The target is a mobile element protein from Lactobacillales, or possibly one domain of it: MFPNAKIIIDPFHIVQALNRELNRTRVRVMNKHRYKDPKLYRKLKHYWKLILKNPNELQNYKYNRYKLFESFITSKGIVDYILENNPSLKNDYVVVHSLRECIQDRNYIEFKETIEAATQLNLSPGLKRVLKTLITYLPYIQNTCEHPTRTNGPIEGINNKIKVLKRNAYGFRNYYHFRNRIILITKMFGPKQKGIKQQLVA

The starting design is an 81-residue minibinder: MIIIIEFSDGEEIILDLPDNLSADAFLRLLESIERIIKEASENGETFEELEEKLQSLAARANAKVEDEDELEDEDADEDDD

Predicted complex (target, then binder):
Amino acid sequence: MFPNAKIIIDPFHIVQALNRELNRTRVRVMNKHRYKDPKLYRKLKHYWKLILKNPNELQNYKYNRYKLFESFITSKGIVDYILENNPSLKNDYVVVHSLRECIQDRNYIEFKETIEAATQLNLSPGLKRVLKTLITYLPYIQNTCEHPTRTNGPIEGINNKIKVLKRNAYGFRNYYHFRNRIILITKMFGPKQKGIKQQLVA
Amino acid sequence: MIIIIEFSDGEEIILDLPDNLSADAFLRLLESIERIIKEASENGETFEELEEKLQSLAARANAKVEDEDELEDEDADEDDD
């Protein structure tokens, strides 16, 4: 009898999907400028990393000479300039980074509210499709935000160690040996986890 | 990518799923996992029978991804541009 099983996921795929759609909108907007506004085209092409960067990591106090800008500007200033000249990109930018921040902060309530509000906005078609998928993900996102370990650090560490074990050529037919190695690694490097410990020892 | 399935009696099943699935493909895997758990509960299957089914699903998902390595190259080109 398996009532009330909880599936706990790493939100990595969700963040990847959000980032992919933001970048696709950047490329689409960039290409609209190719012949009519080559300066803006080049800025959108050159500064793609700043657009995907966490807004909290953009600074607004050190002015520097940045390529493609004649005046001294900040990294936040570059992003603001690009977004002000491209309102359709700005909408996607705000929604994607708001959702990413909610995931980082493990704020399920704000994540859910942001998705519900965002589905009524004028967003790119690709981002709209991702948001509809995220509504179905809400129970899984809730489980992750509420899981006792609280951070992605232990799960990320386990994922990295699994990639190393897979590269060392244990195929699917060696499942029990692979599983035992994962839990041994978890016991060595992570906090004690009741269920994982019980599965391996048994 | 690791997912953890926690059961109310404290048992856990740990699945290693492919890292490179789209959000929609991953959601379909999660829905398949839920369906297998629901059917196992309704059919009175043992925990060991359920775990074997779930691990087989994970193994098939990983084998399919290895056959589709070409999709990763296309995504990488778009991200670099």
């Amino acid at each position: 009898m398996f009532p009330n099983a909880k599936i706990i996921i790493d939100p990595f795929h969700i963040v990847q999907a959000l980032n992919r759609e933001l970048n696709r909108t950047r490329v689409r907007v960039m290409n609209k400028h190719r012949y009519k506004d080559p300066k803006l085209y080049r800025k959108l092409k050159h500064y793609w990393k700043l657009i995907l960067k966490n807004p909290n990591e953009l600074q607004n106090y050190k002015y520097n000479r940045y390529k493609l800008f004649e005046s001294f500007i900040t990294s936040k200033g570059i992003v603001d300039y690009i977004l002000e000249n491209n309102p359709s990109l700005k909408n996607d930018y705000v929604v994607v980074h708001s959702l990413r921040e909610c995931i980082q902060d493990r704020n399920y309530i704000e994540f859910k509210e942001t998705i519900e509000a965002a589905t009524q906005l004028n967003l790119s078609p690709g981002l709209k499709r991702v948001l509809k998928t995220l509504i179905t993900y809400l129970p899984y996102i809730q489980n992750t935000c509420e899981h006792p370990t609280r951070t992605n650090g232990p799960i990320e560490g386990i994922n990295n160690k699994i990639k190393v074990l897979k590269r060392n050529a244990y195929g699917f037919r060696n499942y029990y040996h692979f599983r035992n190695r994962i839990i041994l690694i978890t016991k060595m490097f992570g906090p004690k986890q009741k269920g994982i410990k019980q599965q391996l020892v048994a | 990518m690791i997912i953890i399935i926690e059961f109310s009696d404290g048992e856990e099943i740990i699945l290693d799923l492919p890292d490179n699935l789209s959000a929609d493909a991953f959601l379909r895997l999660l829905e398949s996992i839920e369906r297998i758990i629901k059917e196992a509960s309704e059919n009175g299957e043992t925990f060991e029978e359920l775990e074997e089914k779930l691990q087989s699903l994970a193994a098939r998902a990983n084998a399919k991804v290895e056959d589709e390595d070409e999709l990763e190259d296309e995504d990488a080109d778009e991200d670099d541009d």

The site centres on an exposed target strand, K6 to I9, which pairs with the binder's first strand. The binder's first helix covers the target's I7, I9, Y137 and Y140, and both binder helices gather around the target's F2.

All structures here are predictions, and every effect on binding is a computed judgement of the modelled interface, with nothing measured. Each variant carries replacements in the binder and is compared with the reference, the best design so far.

## Variant 1

In E6D + L30Q + I37N + N62D, E6 pairs with the target's K6 backbone and hydrogen-bonds to its H147. L30 rests against target Y137 and Y140, I37 meets target A5, and N62 grazes target K166.

The modelled interface deteriorates, leaving no reliable placement. Making two hydrophobic contact residues polar is a plausible cause, though no replacement is isolated.

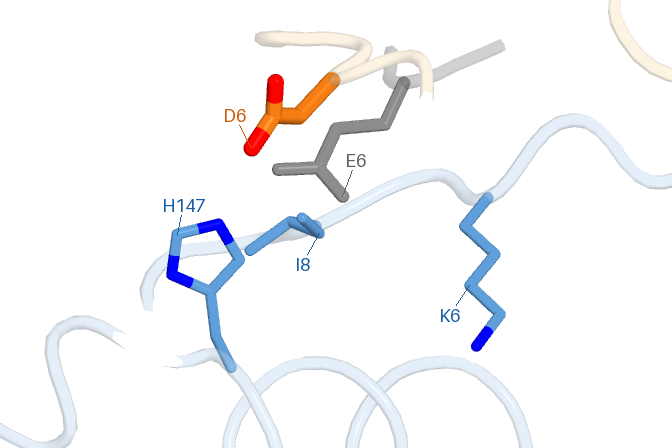
E6D near target K6, I8 and H147, overlaid on the earlier pose, with the old side chain gray, the new one orange and target residues blue. Each close-up shows one of several predicted models, with close polar atoms joined by dashes; only those that persist from model to model count as bonds in the text.

## Variant 2

E34L changes a first-helix glutamate that lies against the target's I7 and hydrogen-bonds to its Y140.

This alone makes the modelled interface deteriorate, and the pose becomes uncertain. Leucine offers hydrophobic contact but cannot accept a hydrogen bond from tyrosine, which suggests that bond matters.

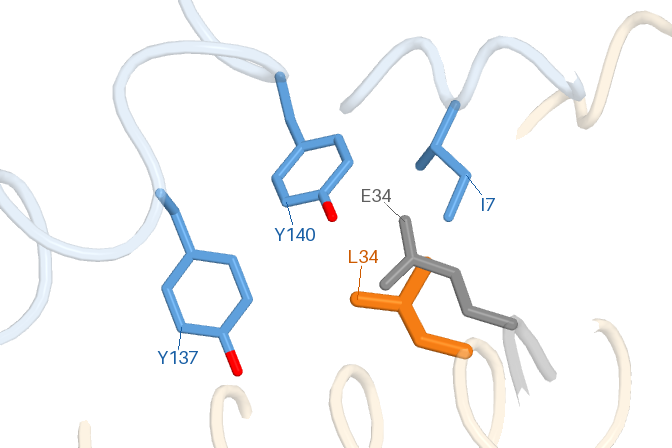
E34L with target I7, Y137 and Y140.

## Variant 3

E12R reverses a charge on the second strand, where E12 has no consistent target contact.

The modelled interface deteriorates and no dependable pose emerges. The contacts do not explain why, although added positive charge may be unwelcome here on a target rich in lysine and arginine.

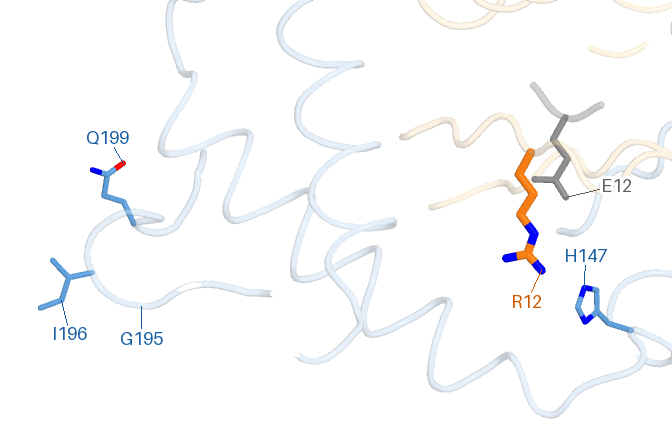
E12R with target H147, G195, I196 and Q199.

## Variant 4

D16N + E34M alters the second strand's salt bridge to target K166, along with the glutamate touching target I7 and Y140.

The binder cannot be placed with confidence, and the modelled interface deteriorates. Methionine, like leucine, is a poor partner for a tyrosine hydroxyl, but D16N may contribute too.

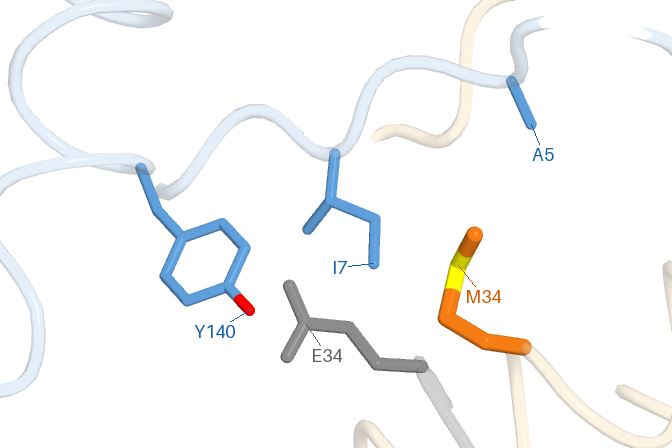
E34M with target A5, I7 and Y140.

## Variant 5

D16Q changes only the aspartate that pairs with the target's K166.

The modelled interface holds about level, and the starting design remains the reference. Q16 brushes target N159 and I162, the pose shifts, and binder D19 gains a backbone hydrogen bond to target H13. The salt bridge seems dispensable, making E34M the likelier problem in the previous variant.

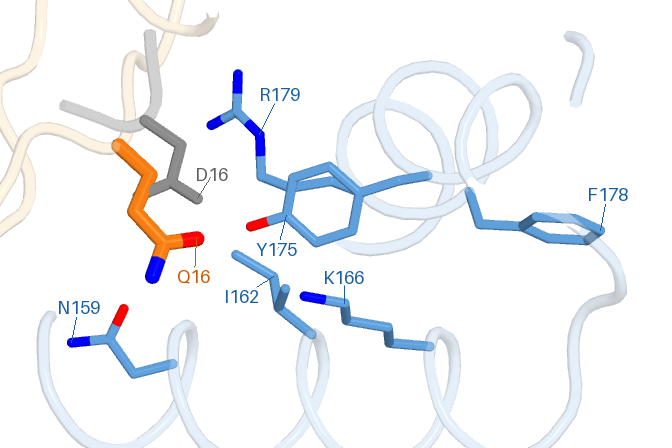
D16Q with target N159, I162, K166, Y175, F178 and R179.

## Variant 6

I5W + A40K enlarges two residues. I5, on the first strand, lightly touches target A5, K6 and I7, while A40 sits against target F2.

The modelled interface deteriorates, with no trustworthy pose. Tryptophan might crowd the paired strands, or the long, charged lysine might disturb the pocket for F2.

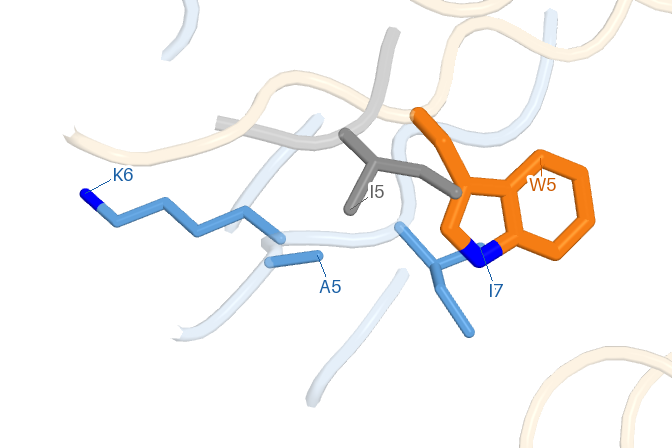
I5W with target A5, K6 and I7.

## Variant 7

S8D falls in the loop after the first strand, where serine only skims the target's P3.

Here the modelled interface improves, and S8D enters the reference. D8 lies against target N4 and hydrogen-bonds to it, while binder I4 gains contact with target R150. Aspartate's extra reach and carboxylate probably secure this end of the strand pairing.

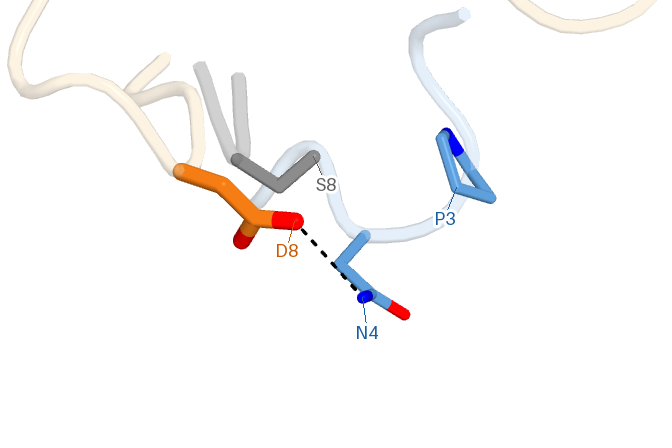
S8D with target P3 and N4.

## Variant 8

Next comes E6L + D81Q. In the reference, E6 contributes a backbone hydrogen bond with target K6, and the terminal D81 has no lasting contact.

The modelled interface improves, so both carry forward. L6 keeps the backbone bond and adds contact with target I8, while Q81 stays free. In the shifted pose, binder D19 bonds to target H13, though binder I4 leaves target R150 and binder L27 leaves target T136. Leucine meeting isoleucine across the strands is the likely benefit, although it is not tested alone.

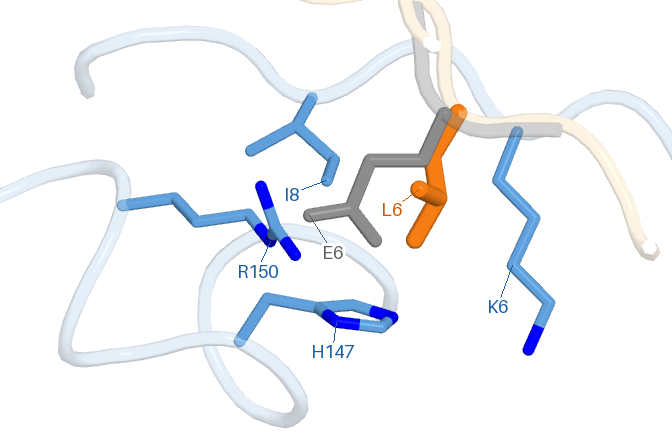
E6L with target K6, I8, H147 and R150.

## Variant 9

I2Y + Q81L changes the first strand and the tail. Neither old residue holds a steady contact in the current reference.

The result is a modelled interface that deteriorates. The pose moves, Y2 just reaches target D10, and L81 stays free. The ring may be awkward here, but the contacts give no clear explanation.

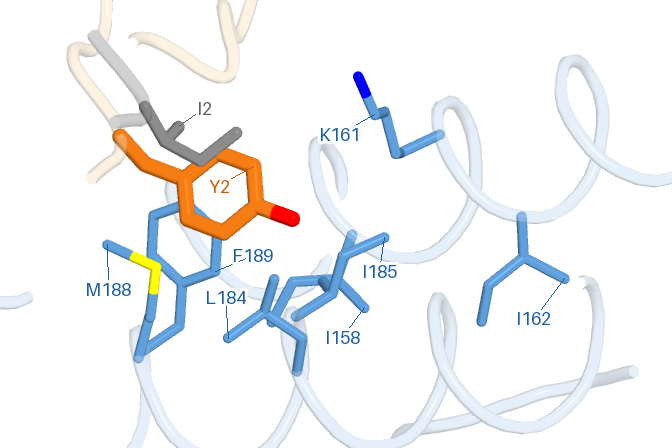
I2Y with target I158, K161, I162, L184, I185, M188 and F189.

## Variant 10

D8Q + E11L + D24N + E31L removes four negative charges. D8 bonds to target N4, D24 grazes target T133, and E11 and E31 have no regular partners.

The modelled interface is essentially unchanged, so the reference stands. Q8 still hydrogen-bonds to N4, N24 still grazes T133, and L31 brushes target Y140. As the pose shifts, binder I4 and I37 gain contacts with target R150 and F2, respectively. Hydrogen bonding may matter more than charge at position 8.

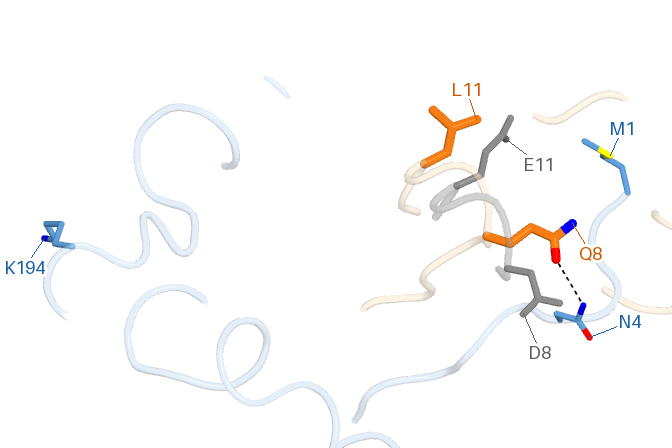
D8Q and E11L with target M1, N4 and K194.

## Variant 11

I5L + F47V alters the isoleucine skirting target A5, K6 and I7, and the second-helix phenylalanine that meets target F2.

The modelled interface deteriorates sharply. V47 still touches F2 and L5 grazes K6 and I7, but the pose shifts and binder D19 loses its bond to target H13. Valine may underfill the pocket, and leucine favors strands less than isoleucine does. Either could be responsible.

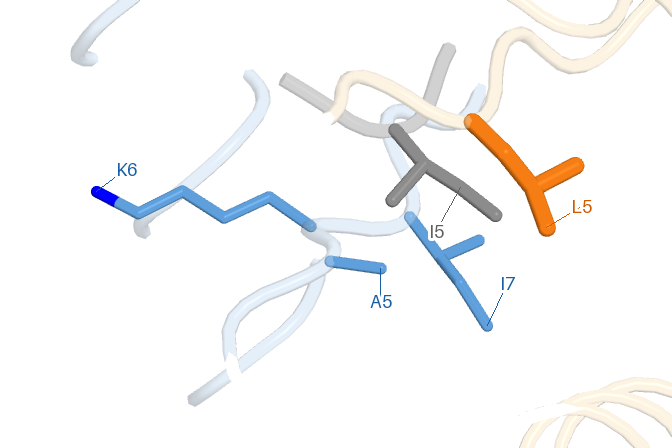
I5L with target A5, K6 and I7.

## Variant 12

In M1V + I14A + L30I + Q55K, M1 rests on target H13 and L30 on target I9 and Y140. I14 and Q55 have no stable contacts.

Together they make the modelled interface deteriorate. V1 keeps H13, I30 trades I9 for target I7, and the shifted pose loses binder D19's bond to H13. Isoleucine's branching may fit this helix position less well, or I14A may loosen the binder's fold.

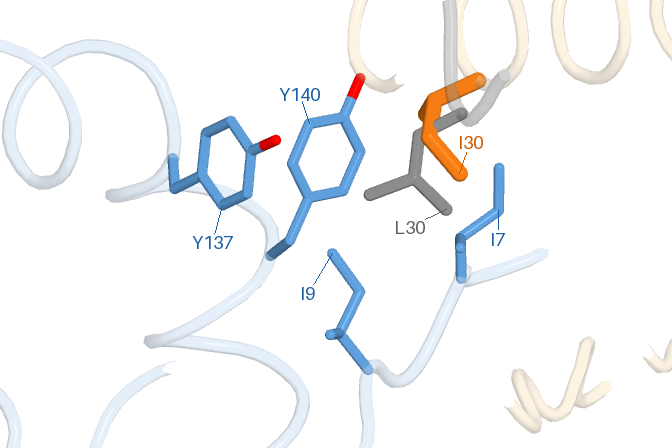
L30I with target I7, I9, Y137 and Y140.

## Variant 13

E12L + I13Q + E51L + E72Y spans the second strand and second helix. Only E12 engages the target, now through a salt bridge to its R150.

The modelled interface deteriorates. L12 merely brushes target F189, and the other three remain unengaged. The pose shifts, bringing binder A23 onto target T133 and binder I37 onto target F2, but breaking binder D19's bond to target H13. Considered alongside E12R, this suggests position 12 favors an acidic residue.

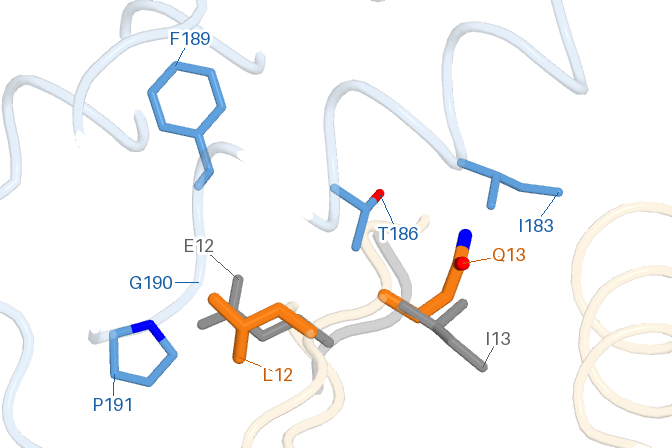
E12L and I13Q with target I183, T186, F189, G190 and P191, the old binder overlaid on the new pose.

## Variant 14

E11D + F26Q + I37A + E51D shortens two glutamates without steady contacts and changes two first-helix residues. F26 lies against target I9 and Y137, and I37 against target A5.

The modelled interface deteriorates severely, and no convincing pose remains. Stripping hydrophobic surface from two points on the contact helix is the probable cause.

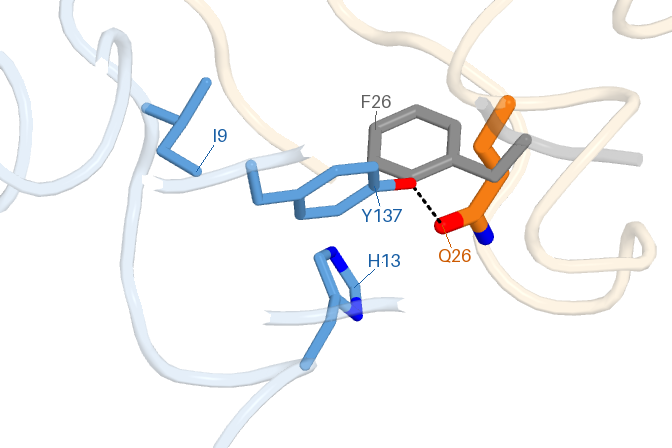
F26Q with target I9, H13 and Y137.

## Variant 15

E34G + D77P removes the side chain that touches target I7 and bonds to target Y140. It also puts proline late in the second helix, where D77 has no regular partner.

Again the modelled interface deteriorates badly, without a credible placement. This fits a need for E34's hydrogen bond, though glycine and proline also both destabilize helices.

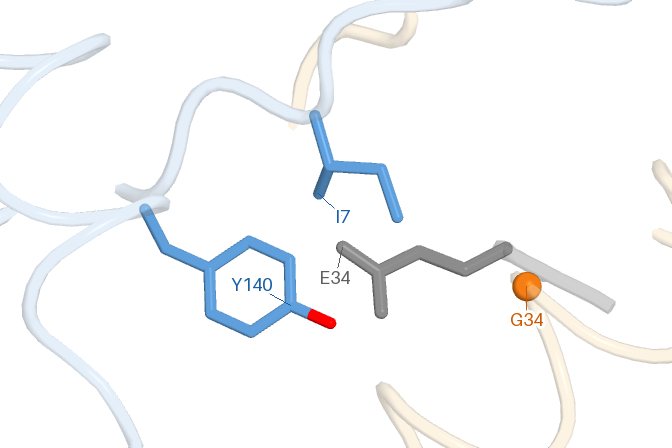
E34G with target I7 and Y140.

## Variant 16

In E11R + D19N + F26M + Q55M, D19 makes a backbone hydrogen bond to target H13, and F26 covers target I9 and Y137. E11 and Q55 are unengaged.

The modelled interface improves, and all four join the reference. M26 lies against H13 and Y137, N19 brushes target Q16, M55 grazes target R179, and R11 stays free. The pose shifts, bringing binder L6 against target R150 and binder A23 and L27 against target T133. Methionine, flexible yet hydrophobic unlike the earlier glutamine, may let the helix settle, but the credit belongs to the set.

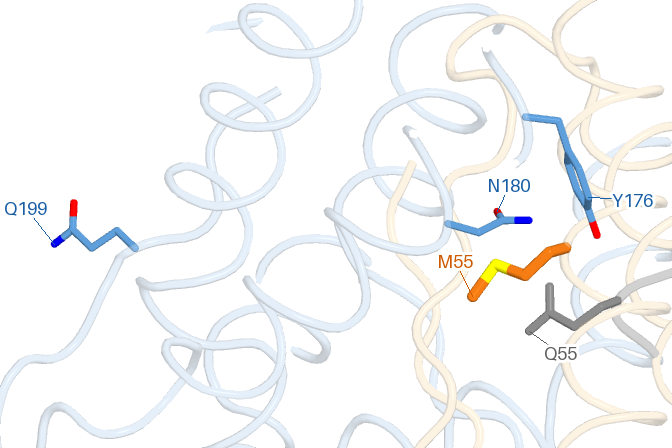
Q55M with target Y176, N180 and Q199.

## Variant 17

I2R + E31R introduces two arginines. I2 now pairs with the target's D10 backbone and contacts its I155 and I158, while E31 grazes target Y140.

With this pair the modelled interface improves, and both are kept. R2 retains the backbone bond but gives up the isoleucine contacts, and R31 brushes target T136 and Y140. The pose shifts, and binder S41 loses contact with target M1. These contacts do not readily explain the gain.

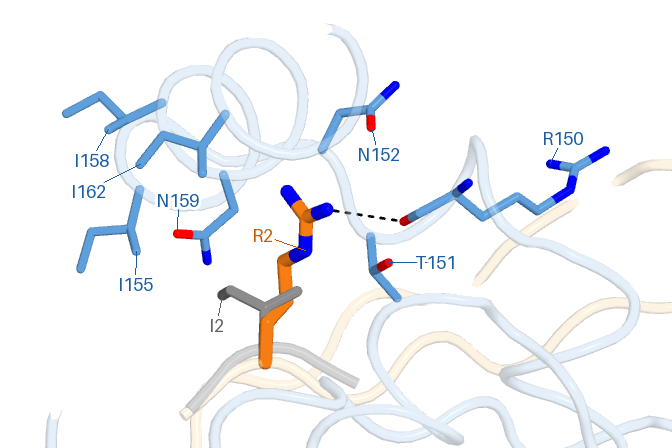
I2R with target R150, T151, N152, I155, I158, N159 and I162.

## What this target wants

The best design overall carries I2R + E6L + S8D + E11R + D19N + F26M + E31R + Q55M + D81Q. Its modelled interface is confident and much improved over the start: MRIIILFDDGREIILDLPNNLSADAMLRLLRSIERIIKEASENGETFEELEEKLMSLAARANAKVEDEDELEDEDADEDDQ

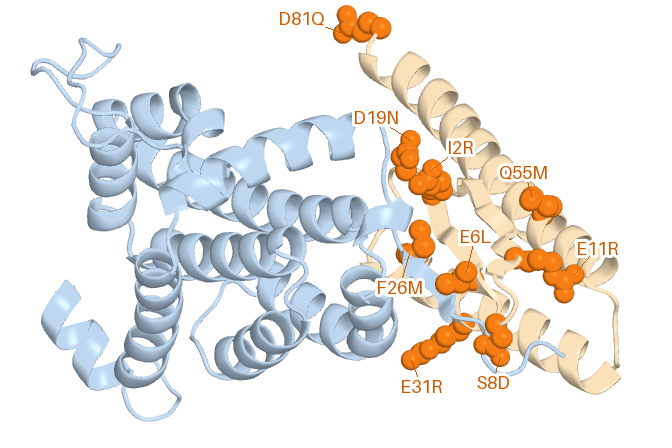
The final complex, with the target pale blue, the binder pale orange and side chains that differ from the start as orange spheres.

The predictions favor a binder strand whose positions 2, 4 and 6 pair with the backbone of target D10, I8 and K6. They favor leucine at 6 against target I8, a hydrogen-bonding side chain at 8 for target N4, and glutamate at 12 for target R150.

On the first helix, the favored face is hydrophobic at 26, 27, 30, 33 and 37, covering the target's A5, I7, I9, H13, Y137 and Y140, with E34 supplying a hydrogen bond to Y140. Binder F7, A40, S41, F47 and L50 enclose the target's F2.

The predictions argue most directly against leucine at 34 and arginine at 12. On evidence from combined replacements, they also discourage making the helix's hydrophobic positions polar, changing I5, lengthening A40 or shrinking F47.